# Side-chain preferences of a minibinder against ribosomal protein uL18

The target is the bacterial large ribosomal subunit protein uL18.

Target sequence: MKKQEEKRLRLVVFRSNKYISAQIVDDEKQLTLVGVSEKDLAKNKEKATKSARAALVGEILAAKALKKGLKKIRFDRRGYRYHGRIKALAEAARKGGLDF

Starting binder sequence: SNREIRRIILSARNTIRRARRQGDRDLRRLYRNGLRVLMRELRKDPEFEELVDLIYDILDEEAEHAEGPEEMAEYRREIAEDEAEAAQQ

The two are predicted to dock like this:
Amino acid sequence: MKKQEEKRLRLVVFRSNKYISAQIVDDEKQLTLVGVSEKDLAKNKEKATKSARAALVGEILAAKALKKGLKKIRFDRRGYRYHGRIKALAEAARKGGLDF
Amino acid sequence: SNREIRRIILSARNTIRRARRQGDRDLRRLYRNGLRVLMRELRKDPEFEELVDLIYDILDEEAEHAEGPEEMAEYRREIAEDEAEAAQQ
Repeated sequence: MKKQEEKRLRLVVFRSNKYISAQIVDDEKQLTLVGVSEKDLAKNKEKATKSARAALVGEILAAKALKKGLKKIRFDRRGYRYHGRIKALAEAARKGGLDF
Repeated sequence: SNREIRRIILSARNTIRRARRQGDRDLRRLYRNGLRVLMRELRKDPEFEELVDLIYDILDEEAEHAEGPEEMAEYRREIAEDEAEAAQQ
């Protein structure tokens, strides 16, 4: 018996020394469906910790995705190790209701 | 769903309340800004009006706990910005 292949959108993380952001993309259509940038959440010289900022990015991304009915995703850490800001973002997104 | 998004909003409220008890002004500001970003997105669709109202309630609670003239000025600027953006929709 063959099951219909389940499509999962890709949650892609972008990290620099100062900022982190994430998008949910549909690779088949080459479209970004939702995105959150830390720059939109934290102004210049924000003093909250990098982990807190990454966690908030994940939380808001999950909320925006759920608004569009997007739940099932594949987490793409883009070669970054799963720790620190990457982990904070991913765990917050999962806690917010994204399935990965 | 609205239920899942509400849960995210309430979790953010809990984070803000804890940060206030801990004196962590920076974390409070961060989460206020996050809720404001989410509110702008939700406001685009009338289906989520109740959630927008919930965020407004949370932001009003934060403004009531403003400490000193600098924080009051921050809140006034935030409110003015949010109202201007709402008028453009």

Every structure and every judgement of binding here comes from computational prediction, not from measurement.

## The first and second binder helices

The first step pairs I16L, at a binder position without stable target contact, with N33R, where the asparagine grazes target L41 and K43. The variant ranks better and becomes the best design so far. R33 lies against both residues and hydrogen bonds to the backbone of target D40, despite sharing K43's positive charge. Its longer reach may help, but so may leucine's greater helix propensity at position 16.

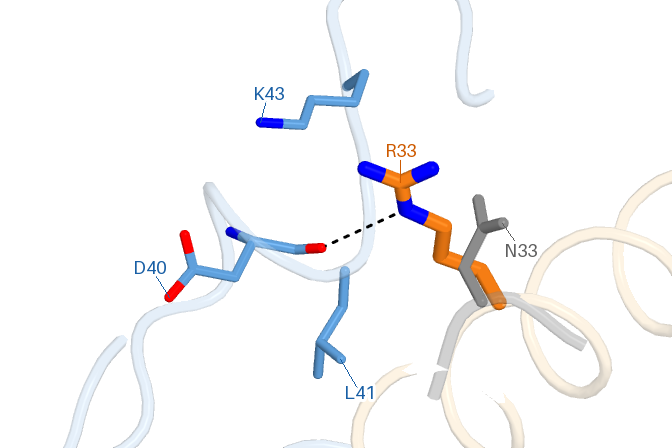
N33R beside target D40, L41 and K43, with the old side chain gray, the new one orange and target residues blue. These views use one predicted model apiece and draw its polar contacts as dashes; a bond that most other predictions lack is treated as absent in the text.

The next step combines I5W, V37M and L42F. Binder I5 rests on target L66 and K67, V37 on target L41, and L42 on target K67. This design ranks far worse and has no reliable predicted placement. All three side chains grow, so crowding is plausible.

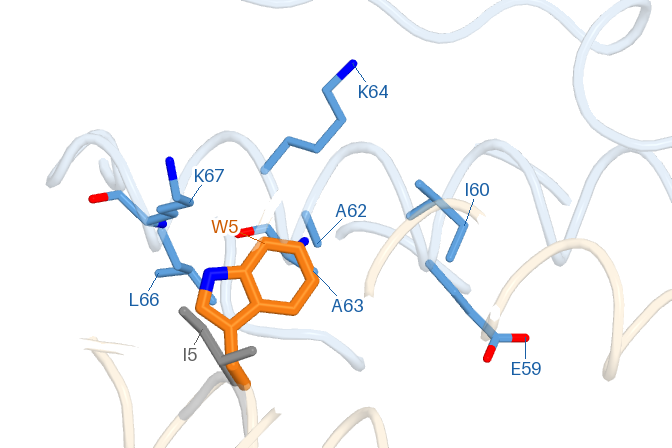
I5W laid onto the earlier pose, near target A63, L66 and K67.

S11E and G34N replace two small residues: S11 skims target K95, and G34 lightly meets target L41, L56 and I60. The result ranks far worse, with its binding geometry uncertain. Glycine may let the second helix approach this nonpolar patch more closely than asparagine allows, although S11E could also be responsible.

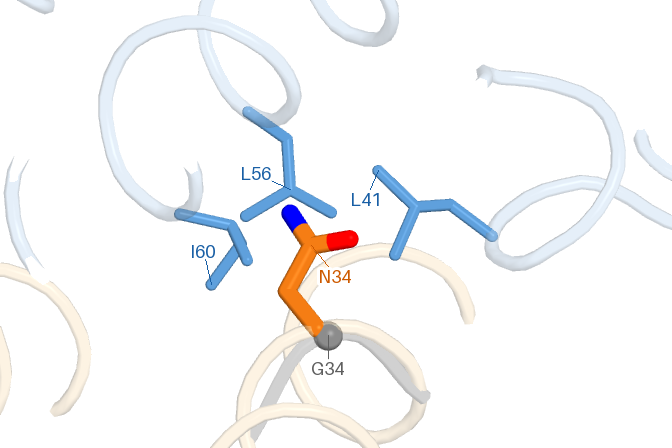
G34N overlaid on the earlier pose, facing target L41, L56 and I60.

L30I, L38M and F48W follow. Binder L30 nestles among target E46, A48, A52, R53 and L56, while L38 contacts target I60 and A63, and F48 meets target K67. Together the mutations rank far worse. Each preserves hydrophobicity, which suggests a problem of shape, but there is no dependable complex in which to locate it.

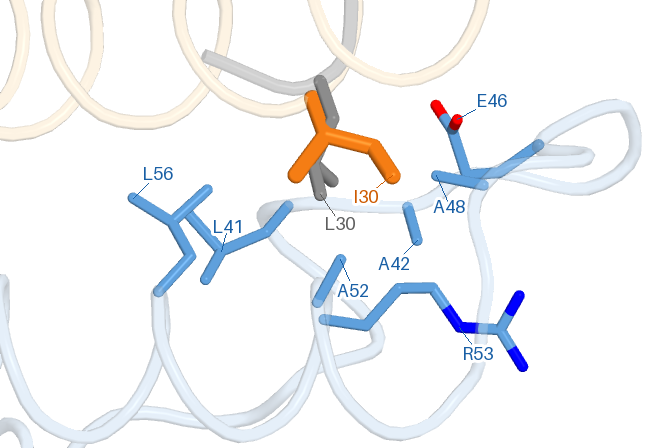
L30I on the earlier pose, among target A48, A52, R53 and L56.

I5Y puts an aromatic ring where isoleucine meets target L66 and K67, and S11E again alters the serine beside target K95. This pair also ranks far worse, without a trustworthy pose. Tyrosine may be too bulky, though the recurring glutamate is an equally possible cause.

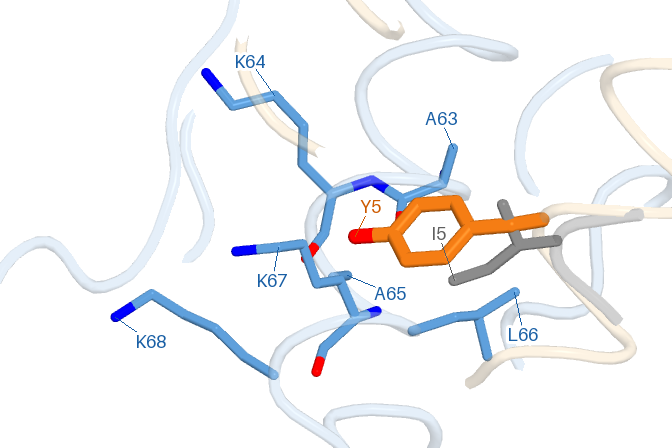
I5Y superimposed on the earlier pose, beside target A63, L66 and K67.

In the next step, L30K changes the leucine lying against target A52, R53 and L56, and E41D shortens the glutamate that touches target K64 and forms a salt bridge with K67. The variant ranks far worse and cannot be placed with confidence. Lysine would bring positive charge into a largely nonpolar site beside target R53, and aspartate might fall short of K67.

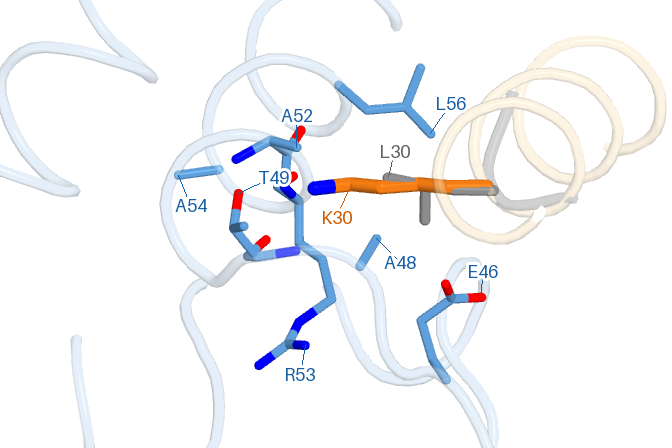
L30K on the earlier pose, near target A52, R53 and L56.

I5L and I8F both alter the first helix, where I5 contacts target L66 and K67, and I8 sits against target E59, A62, A63 and G96. Their combination ranks far worse, leaving the interface unresolved. A surface of alanines and glycine probably holds the helix close, with little room for phenylalanine, although I5L is not tested alone.

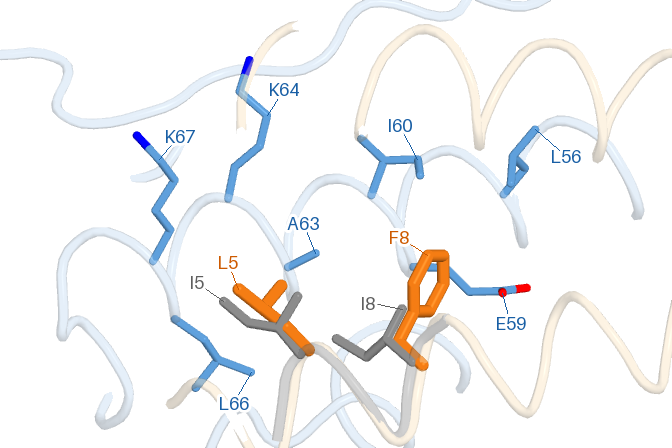
I8F and I5L laid onto the earlier pose, near target E59, A63, L66 and K67.

E4N removes a charge from a residue that touches target L66 and pairs with K71. With it come L30V, in the site around target A52 and L56, and L38I, against target I60 and A63. The design ranks far worse, and no convincing arrangement emerges. Losing the salt bridge or loosening either leucine's packing could account for this.

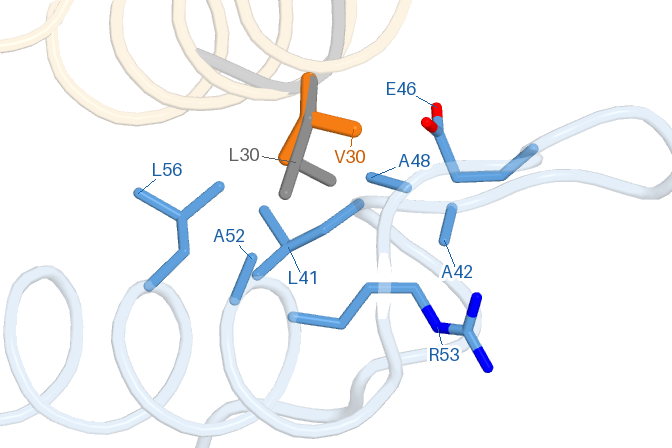
L30V overlaid on the earlier pose, among target A48, A52, R53 and L56.

## The outlying fourth helix and the contacts around target K67

The best design so far still carries only I16L and N33R. To it are added A73E and R77E, at fourth-helix positions with no lasting target contact. This variant ranks far better, and both mutations are carried forward. Neither glutamate settles on the target, but binder R29 gains a salt bridge to target E46. A more negative binder may suit this lysine-rich surface at long range; direct contacts at the mutated positions offer no explanation.

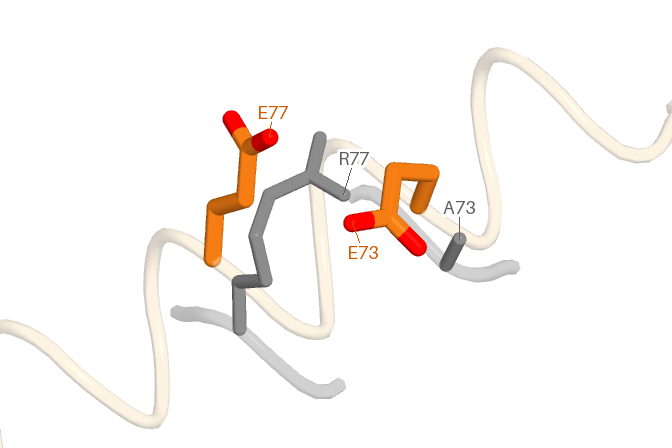
A73E and R77E, with no target residue close enough to draw.

R7P changes a residue that brushes target K95, G96 and G97. Its companion, E41L, replaces the glutamate that lies against target K64 and holds K67 through a salt bridge and a backbone hydrogen bond. The pair ranks far worse, with no reliable pose. Proline could distort the first helix, and leucine cannot preserve the charge pairing.

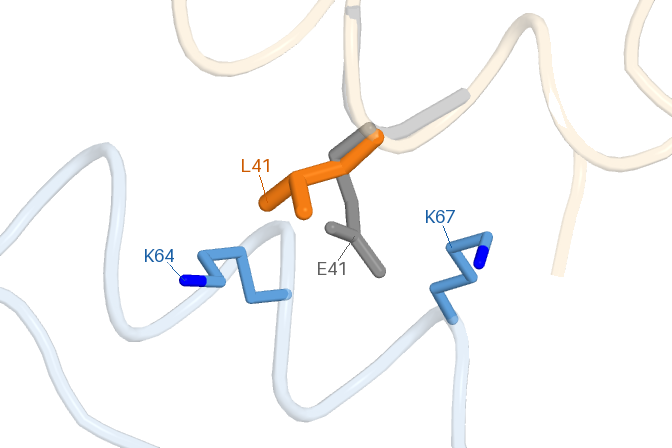
E41L on the earlier pose, beside target K64 and K67.

I5E, E41D and F48K all change residues that touch target K67, with I5 also reaching target L66 and E41 target K64. Again the variant ranks far worse and its placement is uncertain. A lysine has a hydrocarbon stem as well as a charged tip, and charges at binder positions 5 and 48 probably deprive that stem of nonpolar cover.

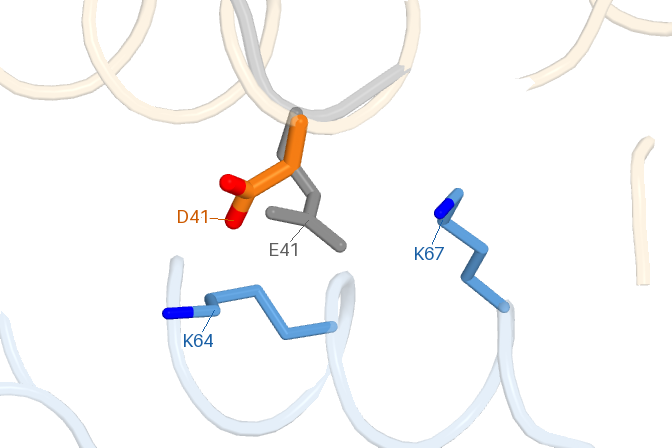
E41D superimposed on the earlier pose, next to target K64 and K67.

## The second helix and the target surface from L41 to I60

R33N restores the original asparagine in place of an arginine now resting on target L41 and K43. It accompanies L59Y and D82E, both without persistent target contacts. The ranking is essentially unchanged, and the mutations are not kept. N33 hydrogen bonds to the backbone of target L41, while binder E41 loses its backbone hydrogen bond to target K67. Arginine therefore appears dispensable at position 33.

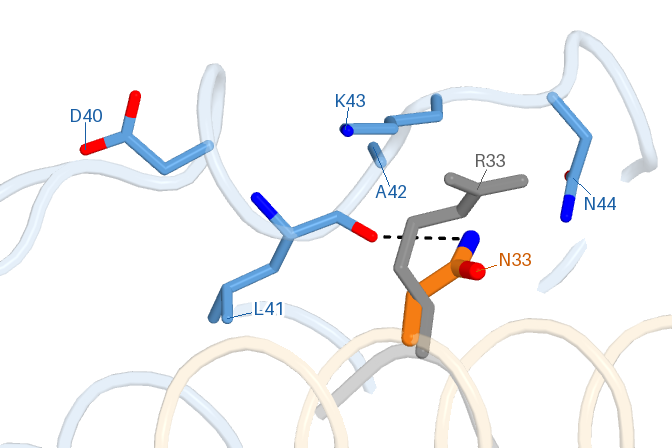
R33N beside target D40, L41, A42 and K43.

The next step joins L27M, R33I and E41T. Binder L27 only grazes target A48 and A52, R33 lies on target L41 and K43, and E41 pairs with target K67. This combination ranks far worse and yields no credible complex. Loss of the salt bridge is a reasonable suspect, since every variant replacing E41 fares similarly, though always alongside other mutations.

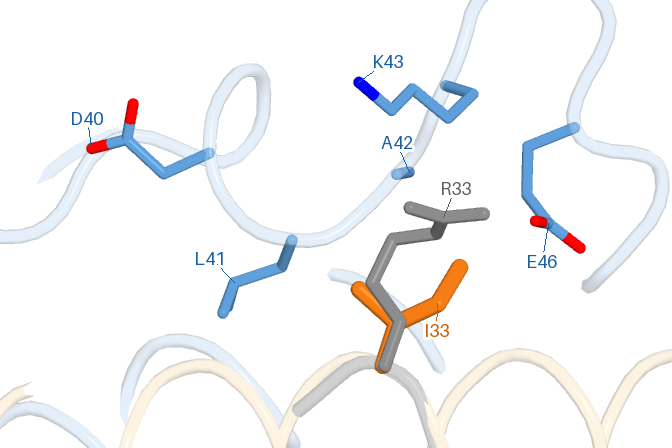
R33I laid onto the earlier pose, near target L41, K43 and E46.

D26P replaces an aspartate that touches target K47 and A48 and sits near the like-charged E46, while L30I revisits the leucine against target A52, R53 and L56. The design ranks about level with the best design so far and is set aside. P26 and I30 both keep their predecessors' packing partners. Isoleucine thus seems acceptable here, which shifts suspicion for the earlier L30I result toward L38M or F48W.

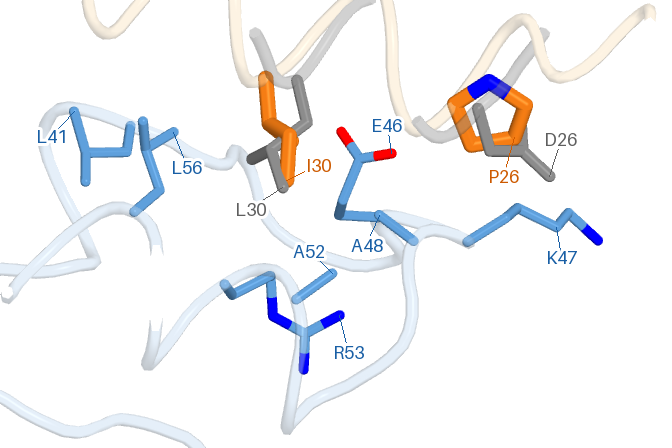
L30I and D26P against target E46, K47, A48, A52 and L56.

L30F and G34I enlarge residues one helical turn apart: the leucine beside target A52 and L56, and the glycine skimming target L41, L56 and I60. The variant ranks far worse, and its pose is unresolved. Both positions face target L56, so the added bulk may push the helix away.

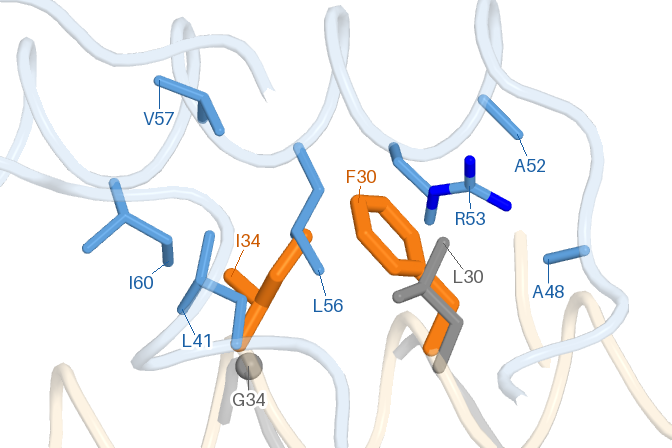
L30F and G34I on the earlier pose, facing target L41, A52, L56 and I60.

L30E and G34Y alter those same two contacts, together with L27Y at the fringe of target A48 and A52. These mutations likewise rank far worse, with no dependable placement. Partly burying a glutamate is probably costly, and tyrosine needs far more space than glycine appears to have.

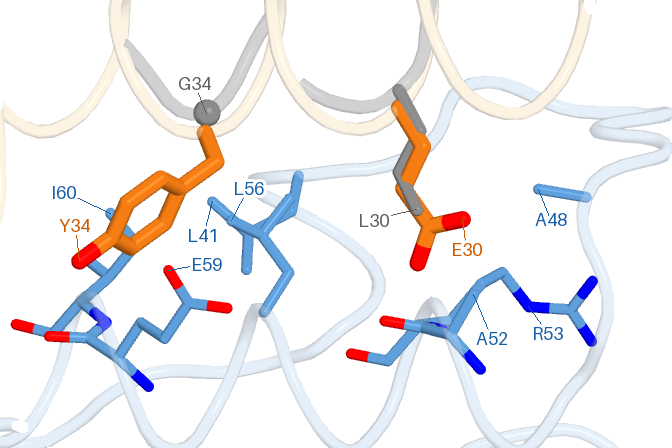
L30E and G34Y overlaid on the earlier pose, near target L41, R53, L56 and I60.

R29H and R33K exchange two binder arginines, the first paired with target E46 and the second lying on target L41 and K43. The result ranks worse. H29 makes a hydrogen bond to target E46 in place of the salt bridge, and K33 only brushes target L41 and E46. Binder E41 also loses its backbone hydrogen bond to target K67. These lighter contacts may outweigh any relief as binder D26 ceases to sit near target E46.

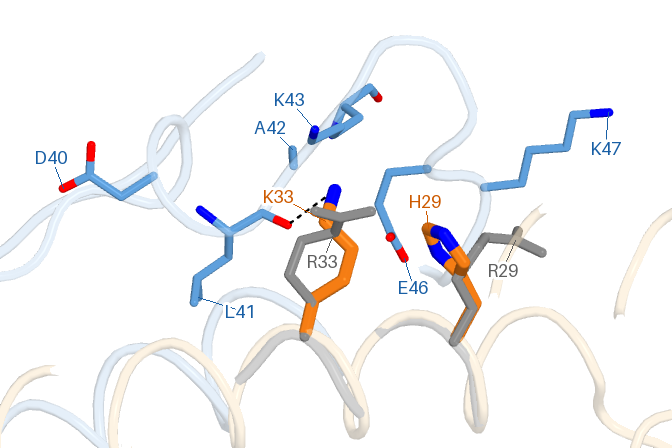
R33K and R29H near target L41, K43 and E46.

## The interface rim and the binder surface beyond it

R33N again replaces the arginine beside target L41 and K43, now with A63P in a binder loop and R76E in the fourth helix, neither in steady contact with the target. The variant ranks better and becomes the best design so far. N33 makes only glancing contact with target L41, and binder E41 loses its backbone hydrogen bond, so contacts do not explain the gain. Because the earlier step containing R33N is neutral, a stiffer loop or added negative charge seems the likelier cause.

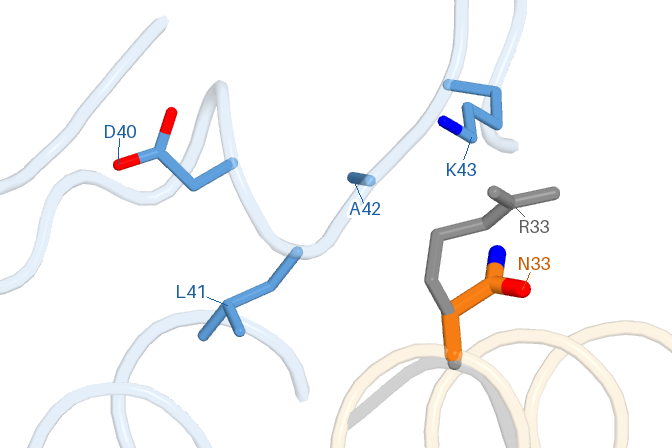
R33N next to target D40, L41, A42 and K43.

I58V, H65N and E77R change the binder's third helix, a loop and the fourth helix, all at positions lacking stable target contact. The design ranks worse and is not retained. Binder D26 no longer lies close to target E46, which hardly explains a decline. Restoring positive charge at position 77 fits the electrostatic interpretation, but the other mutations could affect the fold.

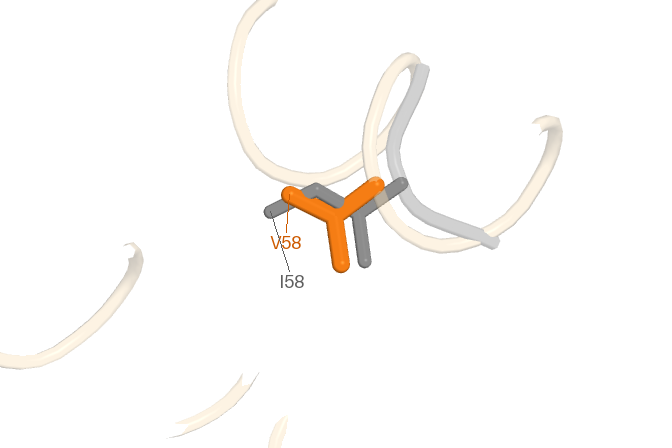
I58V, with no target residue near enough to draw.

## The interface as a whole

The overall best design carries I16L, A63P, A73E, R76E and R77E, with position 33 returned to asparagine. It ranks far better than the start and has a confidently predicted interface, although none of these mutations makes steady contact with the target.

Final binder sequence: SNREIRRIILSARNTLRRARRQGDRDLRRLYRNGLRVLMRELRKDPEFEELVDLIYDILDEEPEHAEGPEEMEEYEEEIAEDEAEAAQQ

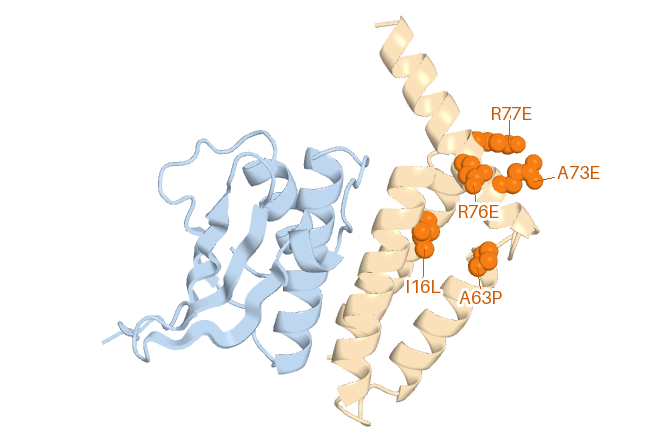
The final complex, with the target pale blue, the binder pale orange and side chains that differ from the start as orange spheres.

The predictions favor medium-sized aliphatic side chains at the center of the interface: binder I5 on target L66 and K67, I8 on target A62 and A63, L38 on target I60 and A63, and leucine or isoleucine at position 30 against target A52 and L56. They also favor keeping glycine at position 34. Binder Y31, never varied, contacts target L56 and hydrogen bonds to E59, while binder V37 covers target L41, and binder L42 and F48 flank target K67.

Around this center, the favored design pairs binder E4 with target K71, binder R29 with target E46, and binder E41 with target K67. Position 33 accepts asparagine or arginine, and position 26 appears to tolerate proline.

Since mutations always come in groups, individual attributions remain inferences. The predictions nevertheless argue against aromatic rings at binder positions 5, 8 and 30, charges at 5 and 30, any enlargement of G34, and replacement of E41. They favor preserving the close-fitting interface while making the fourth helix more acidic.